A tryptophan on a short strand, flanked by helices bearing both hydrophobic and charged side chains, marks the binding site on this target, a plasmid stabilization system protein from Gammaproteobacteria. The binder is a helical minibinder of 63 residues. None of these designs has been made or tested; all structures and binding effects are predicted.

Target sequence: MPCEIVWLPSAARDVDRLRSCIKSENPLAAQRAAKRIIEGVNIPQENPEAGAPVAGFIDYRVLMLTFGAGEYIIRYRRETVTRVVIIRVSHSKEDNF

Starting binder: MEEEKRRLREAASELSPREQRFFMDLFDDMTGGGMSPARALEILANMARSVARVERDIREGRN

Structure prediction before any mutation:
């Protein structure tokens, strides 16, 4: 069975922030960005070991999703064998949105 | 599409009005970007329920 995905409120706010930064300048890009991030969560749901481990933080992983000239970065933690917690979402060039 | 919006509204019903508007706006953006309404509902309803659960756990002081 795929893992349960649990979103921290901070991660949900991150998605809203990233989408909103783009939307005033390029609404179509904002739609594509939202879709990219949300569909990307399927990856750790299906395979929680897909992201790169975070040194010094057991069970924490980082997944990179290419988008435009950079990447969206999903930081997640495997809370149990069947549960993944989405902690933060960011962009590699966050200041350039 | 109206059925999916109704179900998302139900999934987000425990959240604040601002949070409910965020999820409904996100649904519109994702479907406007080409995602099927059924897929958007599945993802966003799960997201809304998990946010509600985490916020409930915080209020109850779990740990």
């Amino acid at each position: 069975m795929p893992c349960e995905i649990v979103w921290l409120p901070s991660a949900a706010r991150d998605v809203d922030r990233l989408r909103s930064c783009i939307k005033s300048e390029n609404p179509l890009a904002a739609q594509r960005a939202a879709k990219r991030i949300i569909e990307g969560v399927n990856i750790p749901q299906e395979n929680p070991e897909a992201g790169a481990p975070v040194a010094g933080f057991i069970d924490y992983r980082v997944l990179m999703l290419t988008f435009g000239a950079g990447e969206y970065i999903i930081r997640y933690r495997r809370e149990t064998v069947t549960r993944v917690v989405i902690i933060r979402v960011s962009h590699s060039k966050e200041d350039n949105f | 599409m109206e059925e999916e919006k109704r179900r998302l509204r139900e999934a987000a019903s425990e959240l604040s009005p601002r949070e409910q508007r965020f999820f409904m706006d996100l649904f519109d953006d994702m479907t406007g970007g080409g995602m099927s309404p059924a897929r958007a509902l599945e993802i966003l309803a799960n997201m809304a329920r998990s946010v509600a659960r985490v916020e409930r756990d915080i209020r109850e002081g779990r740990n």

Each design is compared with the parent sequence, meaning the best binder up to that point.

Binder Met35, in a loop, lies against target Lys35 and Glu39. What does changing Met35 to Gln do to predicted affinity?

Prediction: It leaves it about unchanged, and the parent sequence stays. The glutamine hydrogen-bonds to target Glu39, apparently an even trade for the lost packing.

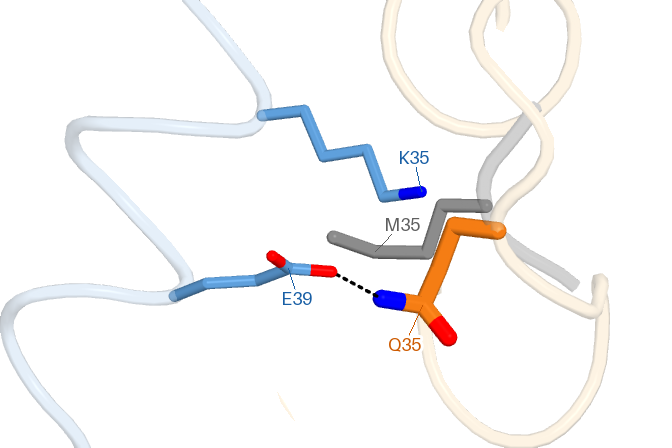
Met35 to Gln, with the old side chain gray, the new one orange, and target Lys35 and Glu39 blue. In every panel, a dashed line is a polar contact in that particular model; some don't hold up in repeat predictions, and the text doesn't count them.

Binder Arg39, in helix 3, only grazes target Asn42. How does Arg39 to Leu alter modelled binding?

Prediction: It leaves binding much as it is, so arginine remains. Leucine finds no lasting contact with the target, suggesting that little depends on this position.

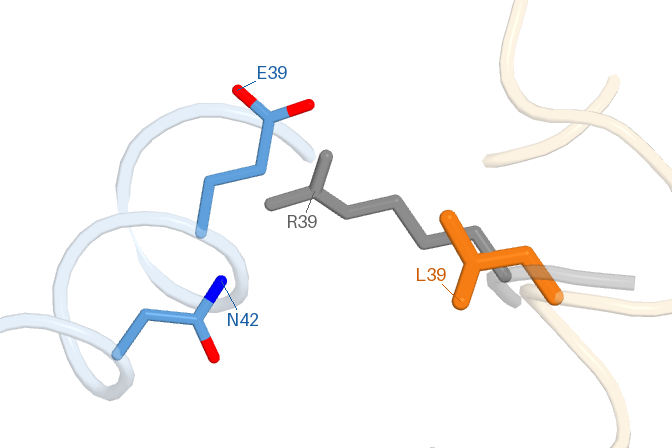
Arg39 to Leu, with target Glu39 and Asn42.

Binder Arg53, in helix 3, forms a salt bridge with target Glu4 and sits near target Arg83. Is Arg53 to Ala an improvement over the parent sequence?

Prediction: No, it is on par and is not kept. Alanine loses steady contact with the target. Relief from repulsion between the two arginines may offset the missing salt bridge.

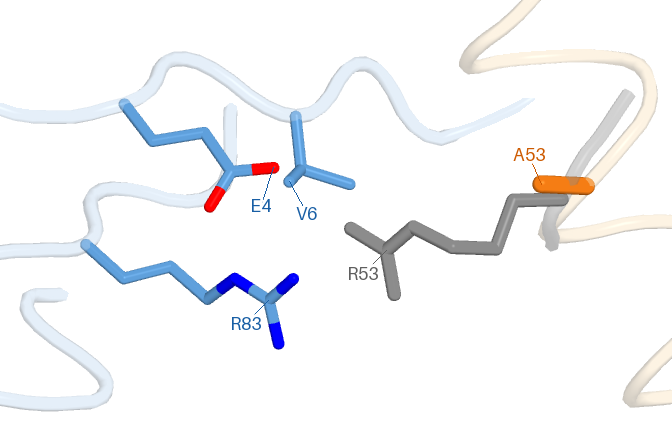
Arg53 to Ala, with target Glu4, Val6 and Arg83.

Binder Ser50, in helix 3, touches target Val6 and hydrogen-bonds to the backbone of target Trp7. Would Ser50 to Val strengthen the computed grip?

Prediction: No, it weakens it, and serine stays. Valine still meets Val6 but has no hydroxyl, which probably leaves a polar backbone group on the target covered without a partner.

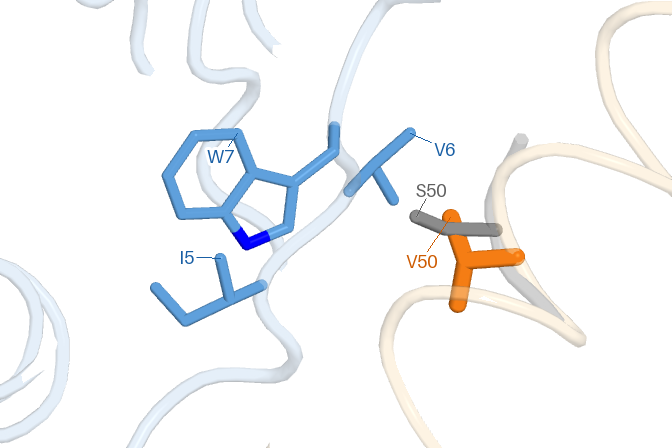
Ser50 to Val, with target Ile5, Val6 and Trp7.

Binder Ser50 thus still rests on target Val6 and bonds to the Trp7 backbone. What does Ser50 to Thr do to predicted affinity?

Prediction: It raises it, and this design becomes the parent sequence. Threonine keeps both contacts. It is shaped like valine but retains a hydroxyl, so extra bulk seems useful here provided the hydrogen bond survives.

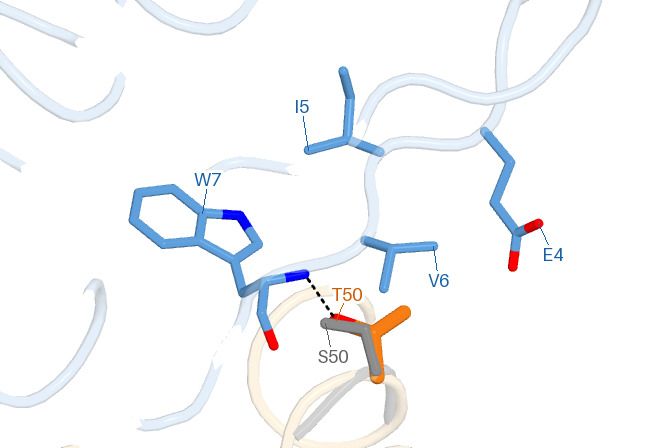
Ser50 to Thr, with target Glu4, Ile5, Val6 and Trp7.

Binder Met47, in helix 3, nestles against target Trp7 and Ala12. How does Met47 to Phe affect modelled binding?

Prediction: Binding stays about level, and methionine remains. The ring keeps both contacts and reaches target Ile38, which binder Leu26 now touches too. There appears to be room for an aromatic group, but no clear reward.

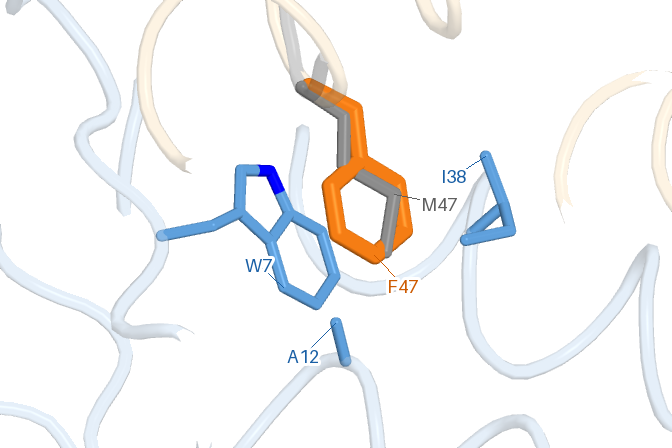
Met47 to Phe, with target Trp7, Ala12 and Ile38.

Binder Ile43, in helix 3, leans on target Ile38. Does Ile43 to Lys improve on the parent sequence?

Prediction: Yes, it is an improvement and is carried forward. Lysine still lies along Ile38 and hydrogen-bonds to target Asn42, while binder Arg39 loses its bond to that residue. A side chain that combines packing with polarity may suit this border between hydrophobic and polar surface.

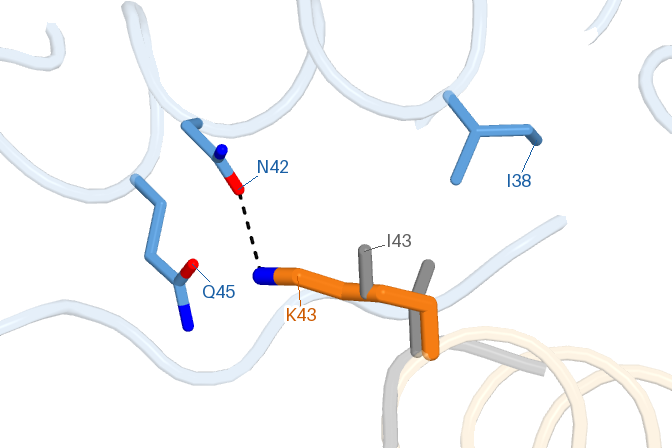
Ile43 to Lys, with target Ile38, Asn42 and Gln45.

Binder Thr50 contacts target Val6 and hydrogen-bonds to the Trp7 backbone. Would Thr50 to Gln tighten the expected grip?

Prediction: No, it weakens it greatly, so threonine stays. Glutamine touches Val6 and bonds to target Glu4, but gives up the Trp7 backbone. Binder Asn46 also loses its bond to the target Ile5 backbone, and binder Val51 its contact with Trp7. The longer side chain probably disturbs how helix 3 sits along the strand.

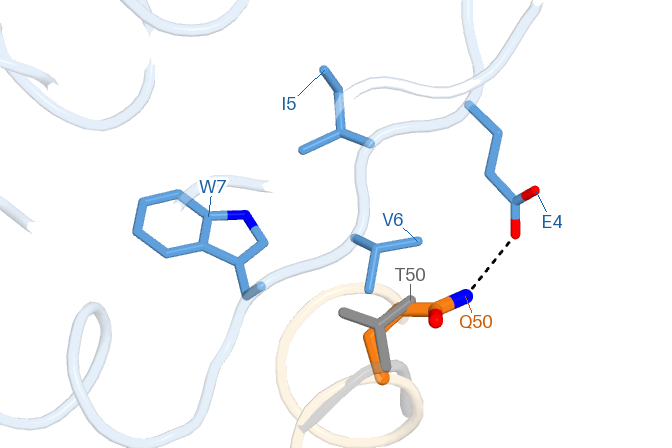
Thr50 to Gln, with target Glu4, Ile5, Val6 and Trp7.

Binder Met30, in helix 2, sits against target Ala34 and Ile38. What does Met30 to Leu do to computed affinity?

Prediction: It raises it, and the change joins the parent sequence. Leucine keeps both contacts and adds target Lys35, which also gains a hydrogen bond with the backbone of binder Gly33. The branched, less flexible side chain may fit this target helix more snugly.

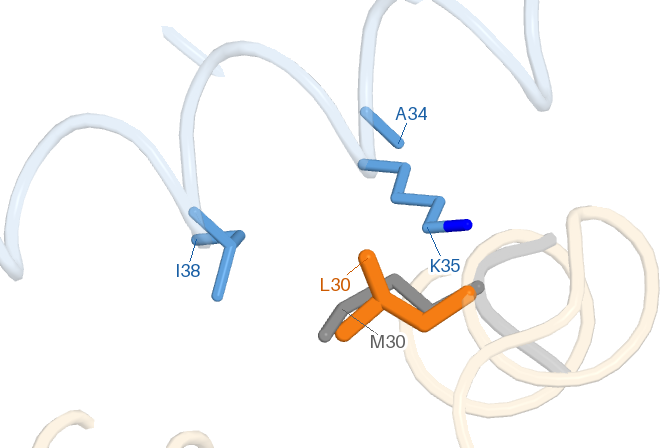
Met30 to Leu, with target Ala34, Lys35 and Ile38.

Binder Gly32, in helix 2, hardly reaches target Gln31. How does Gly32 to His alter predicted binding?

Prediction: It leaves binding essentially as it is, and glycine remains. Histidine rests against Gln31, but contact with a flexible polar side chain may be worth little.

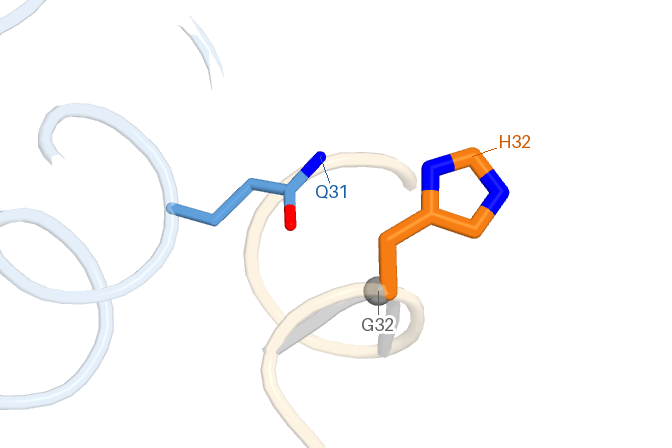
Gly32 to His, with target Gln31.

Binder Asp29, in helix 2, makes salt bridges with target Arg19 and Lys23 and touches Gln31. Is Asp29 to Trp an improvement over the parent sequence?

Prediction: No, it is a large step backward and is dropped. Tryptophan spreads over target Arg19, Lys23, Ala30 and Gln31, but the salt bridges vanish, as does the bond between binder Gly33 and target Lys35. Bulk seems a poor substitute for negative charge beside this positive patch.

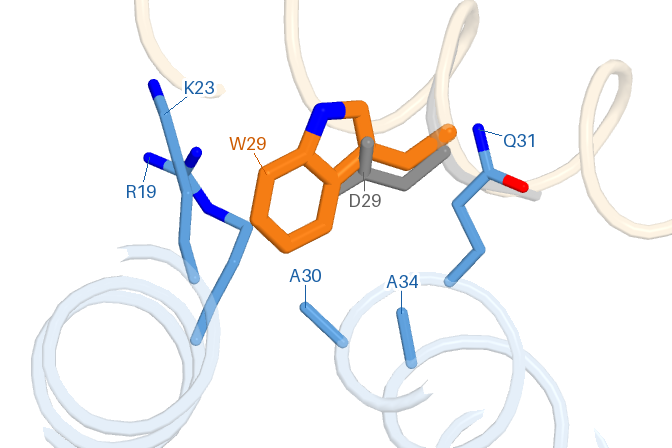
Asp29 to Trp, with target Arg19, Lys23, Ala30, Gln31 and Ala34.

In the current parent sequence, binder Lys43 lies on target Ile38 and hydrogen-bonds to Asn42 and Gln45. Would Lys43 to His strengthen the modelled grip?

Prediction: No, it stays roughly where it is, and lysine is retained. Histidine keeps only the Ile38 contact, and binder Gly33 loses its bond to target Lys35. These hydrogen bonds therefore look dispensable, and lysine's advantage over isoleucine may owe more to general polarity.

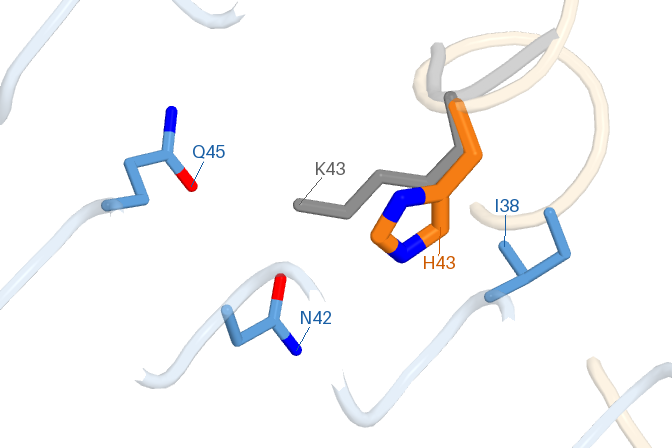
Lys43 to His, with target Ile38, Asn42 and Gln45.

Binder Met47 spans target Trp7 and Ala12. What does Met47 to Ile do to expected affinity?

Prediction: It lowers it sharply, so methionine stays. Isoleucine touches Trp7 but misses Ala12, probably leaving a gap in the packing. The bonds from binder Gly33 to target Lys35 and binder Lys43 to target Gln45 also go, though the previous design loses these at no clear cost.

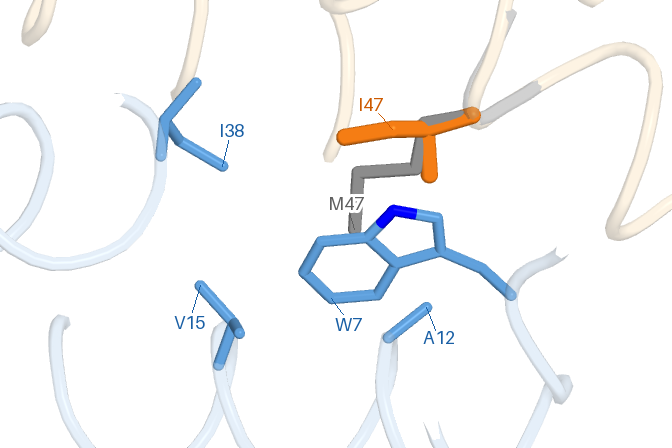
Met47 to Ile, with target Trp7, Ala12, Val15 and Ile38.

Binder Gly32 still just brushes target Gln31. How does Gly32 to Leu affect computed binding?

Prediction: It makes little difference and is not adopted. Leucine settles against Gln31 as histidine does, suggesting that this contact adds little whether the side chain is polar or hydrophobic.

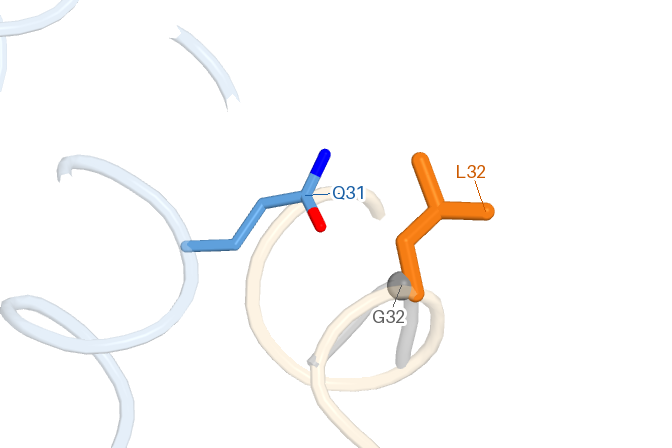
Gly32 to Leu, with target Gln31.

With binder Met47 still against target Trp7 and Ala12, does Met47 to Leu improve on the parent sequence?

Prediction: No, it is a step backward and is set aside. Leucine keeps Trp7 but not Ala12, and binder Gly33 again loses its bond to target Lys35. Methionine and phenylalanine both reach Ala12, so reach probably matters. The contacts do not clearly explain why isoleucine fares worse than leucine.

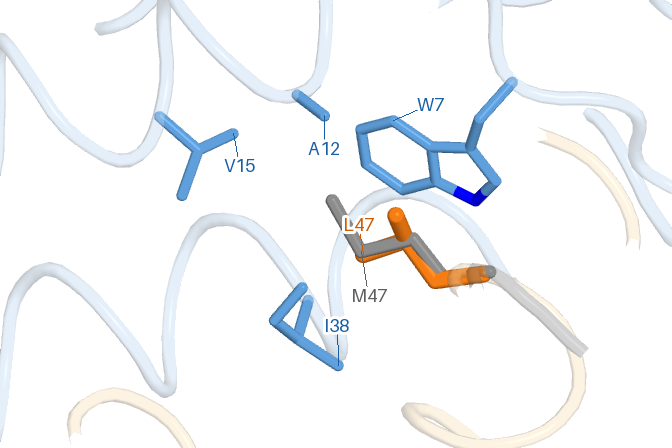
Met47 to Leu, with target Trp7, Ala12, Val15 and Ile38.

Binder Phe22, in helix 2, covers target Val15 and Asp16. Would Phe22 to Glu strengthen the predicted grip?

Prediction: No, it stays about the same, and phenylalanine remains. Glutamate loses Val15 and lies against the similarly charged Asp16, while the bond from binder Gly33 to target Lys35 disappears. These contacts look unfavorable and do not explain why the change is tolerated.

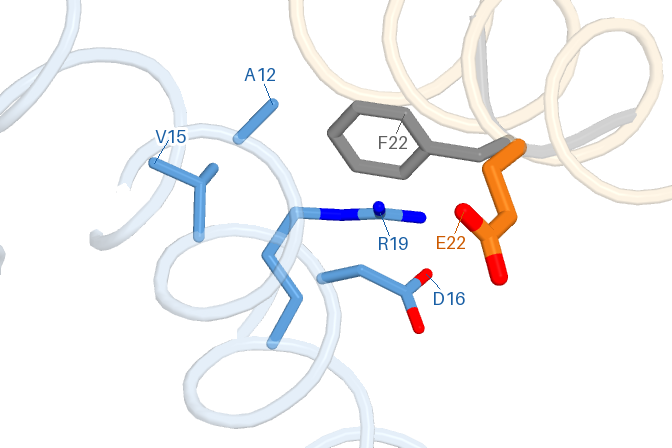
Phe22 to Glu, with target Ala12, Val15, Asp16 and Arg19.

The best design overall carries Met30 to Leu, Ile43 to Lys and Ser50 to Thr. It is predicted to bind far better than the starting binder, and its interface is modelled with confidence.

Final binder: MEEEKRRLREAASELSPREQRFFMDLFDDLTGGGMSPARALEKLANMARTVARVERDIREGRN

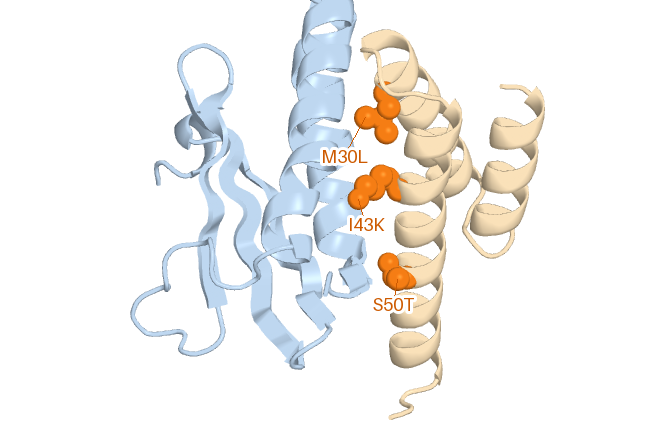
The final complex, with the target pale blue, the binder pale orange, and side chains that differ from the start as orange spheres.

Along the target's strand, the predictions favor a small hydroxyl-bearing residue at binder position 50, preferably threonine, bonded to the Trp7 backbone. At binder position 47 they favor a hydrophobic side chain that reaches both target Trp7 and Ala12, such as methionine or phenylalanine. Against the target's helices, they favor aspartate at binder position 29 facing Arg19 and Lys23, leucine at 30 against Ala34, Lys35 and Ile38, and lysine or histidine at 43, where a polar residue can still rest on Ile38.

Binder positions 22, 32, 35, 39 and 53 appear indifferent to the changes tried. The changes to avoid, by these predictions, are those that break the bond from position 50 to the target backbone, shorten the reach of position 47, or trade the negative charge at position 29 for bulk.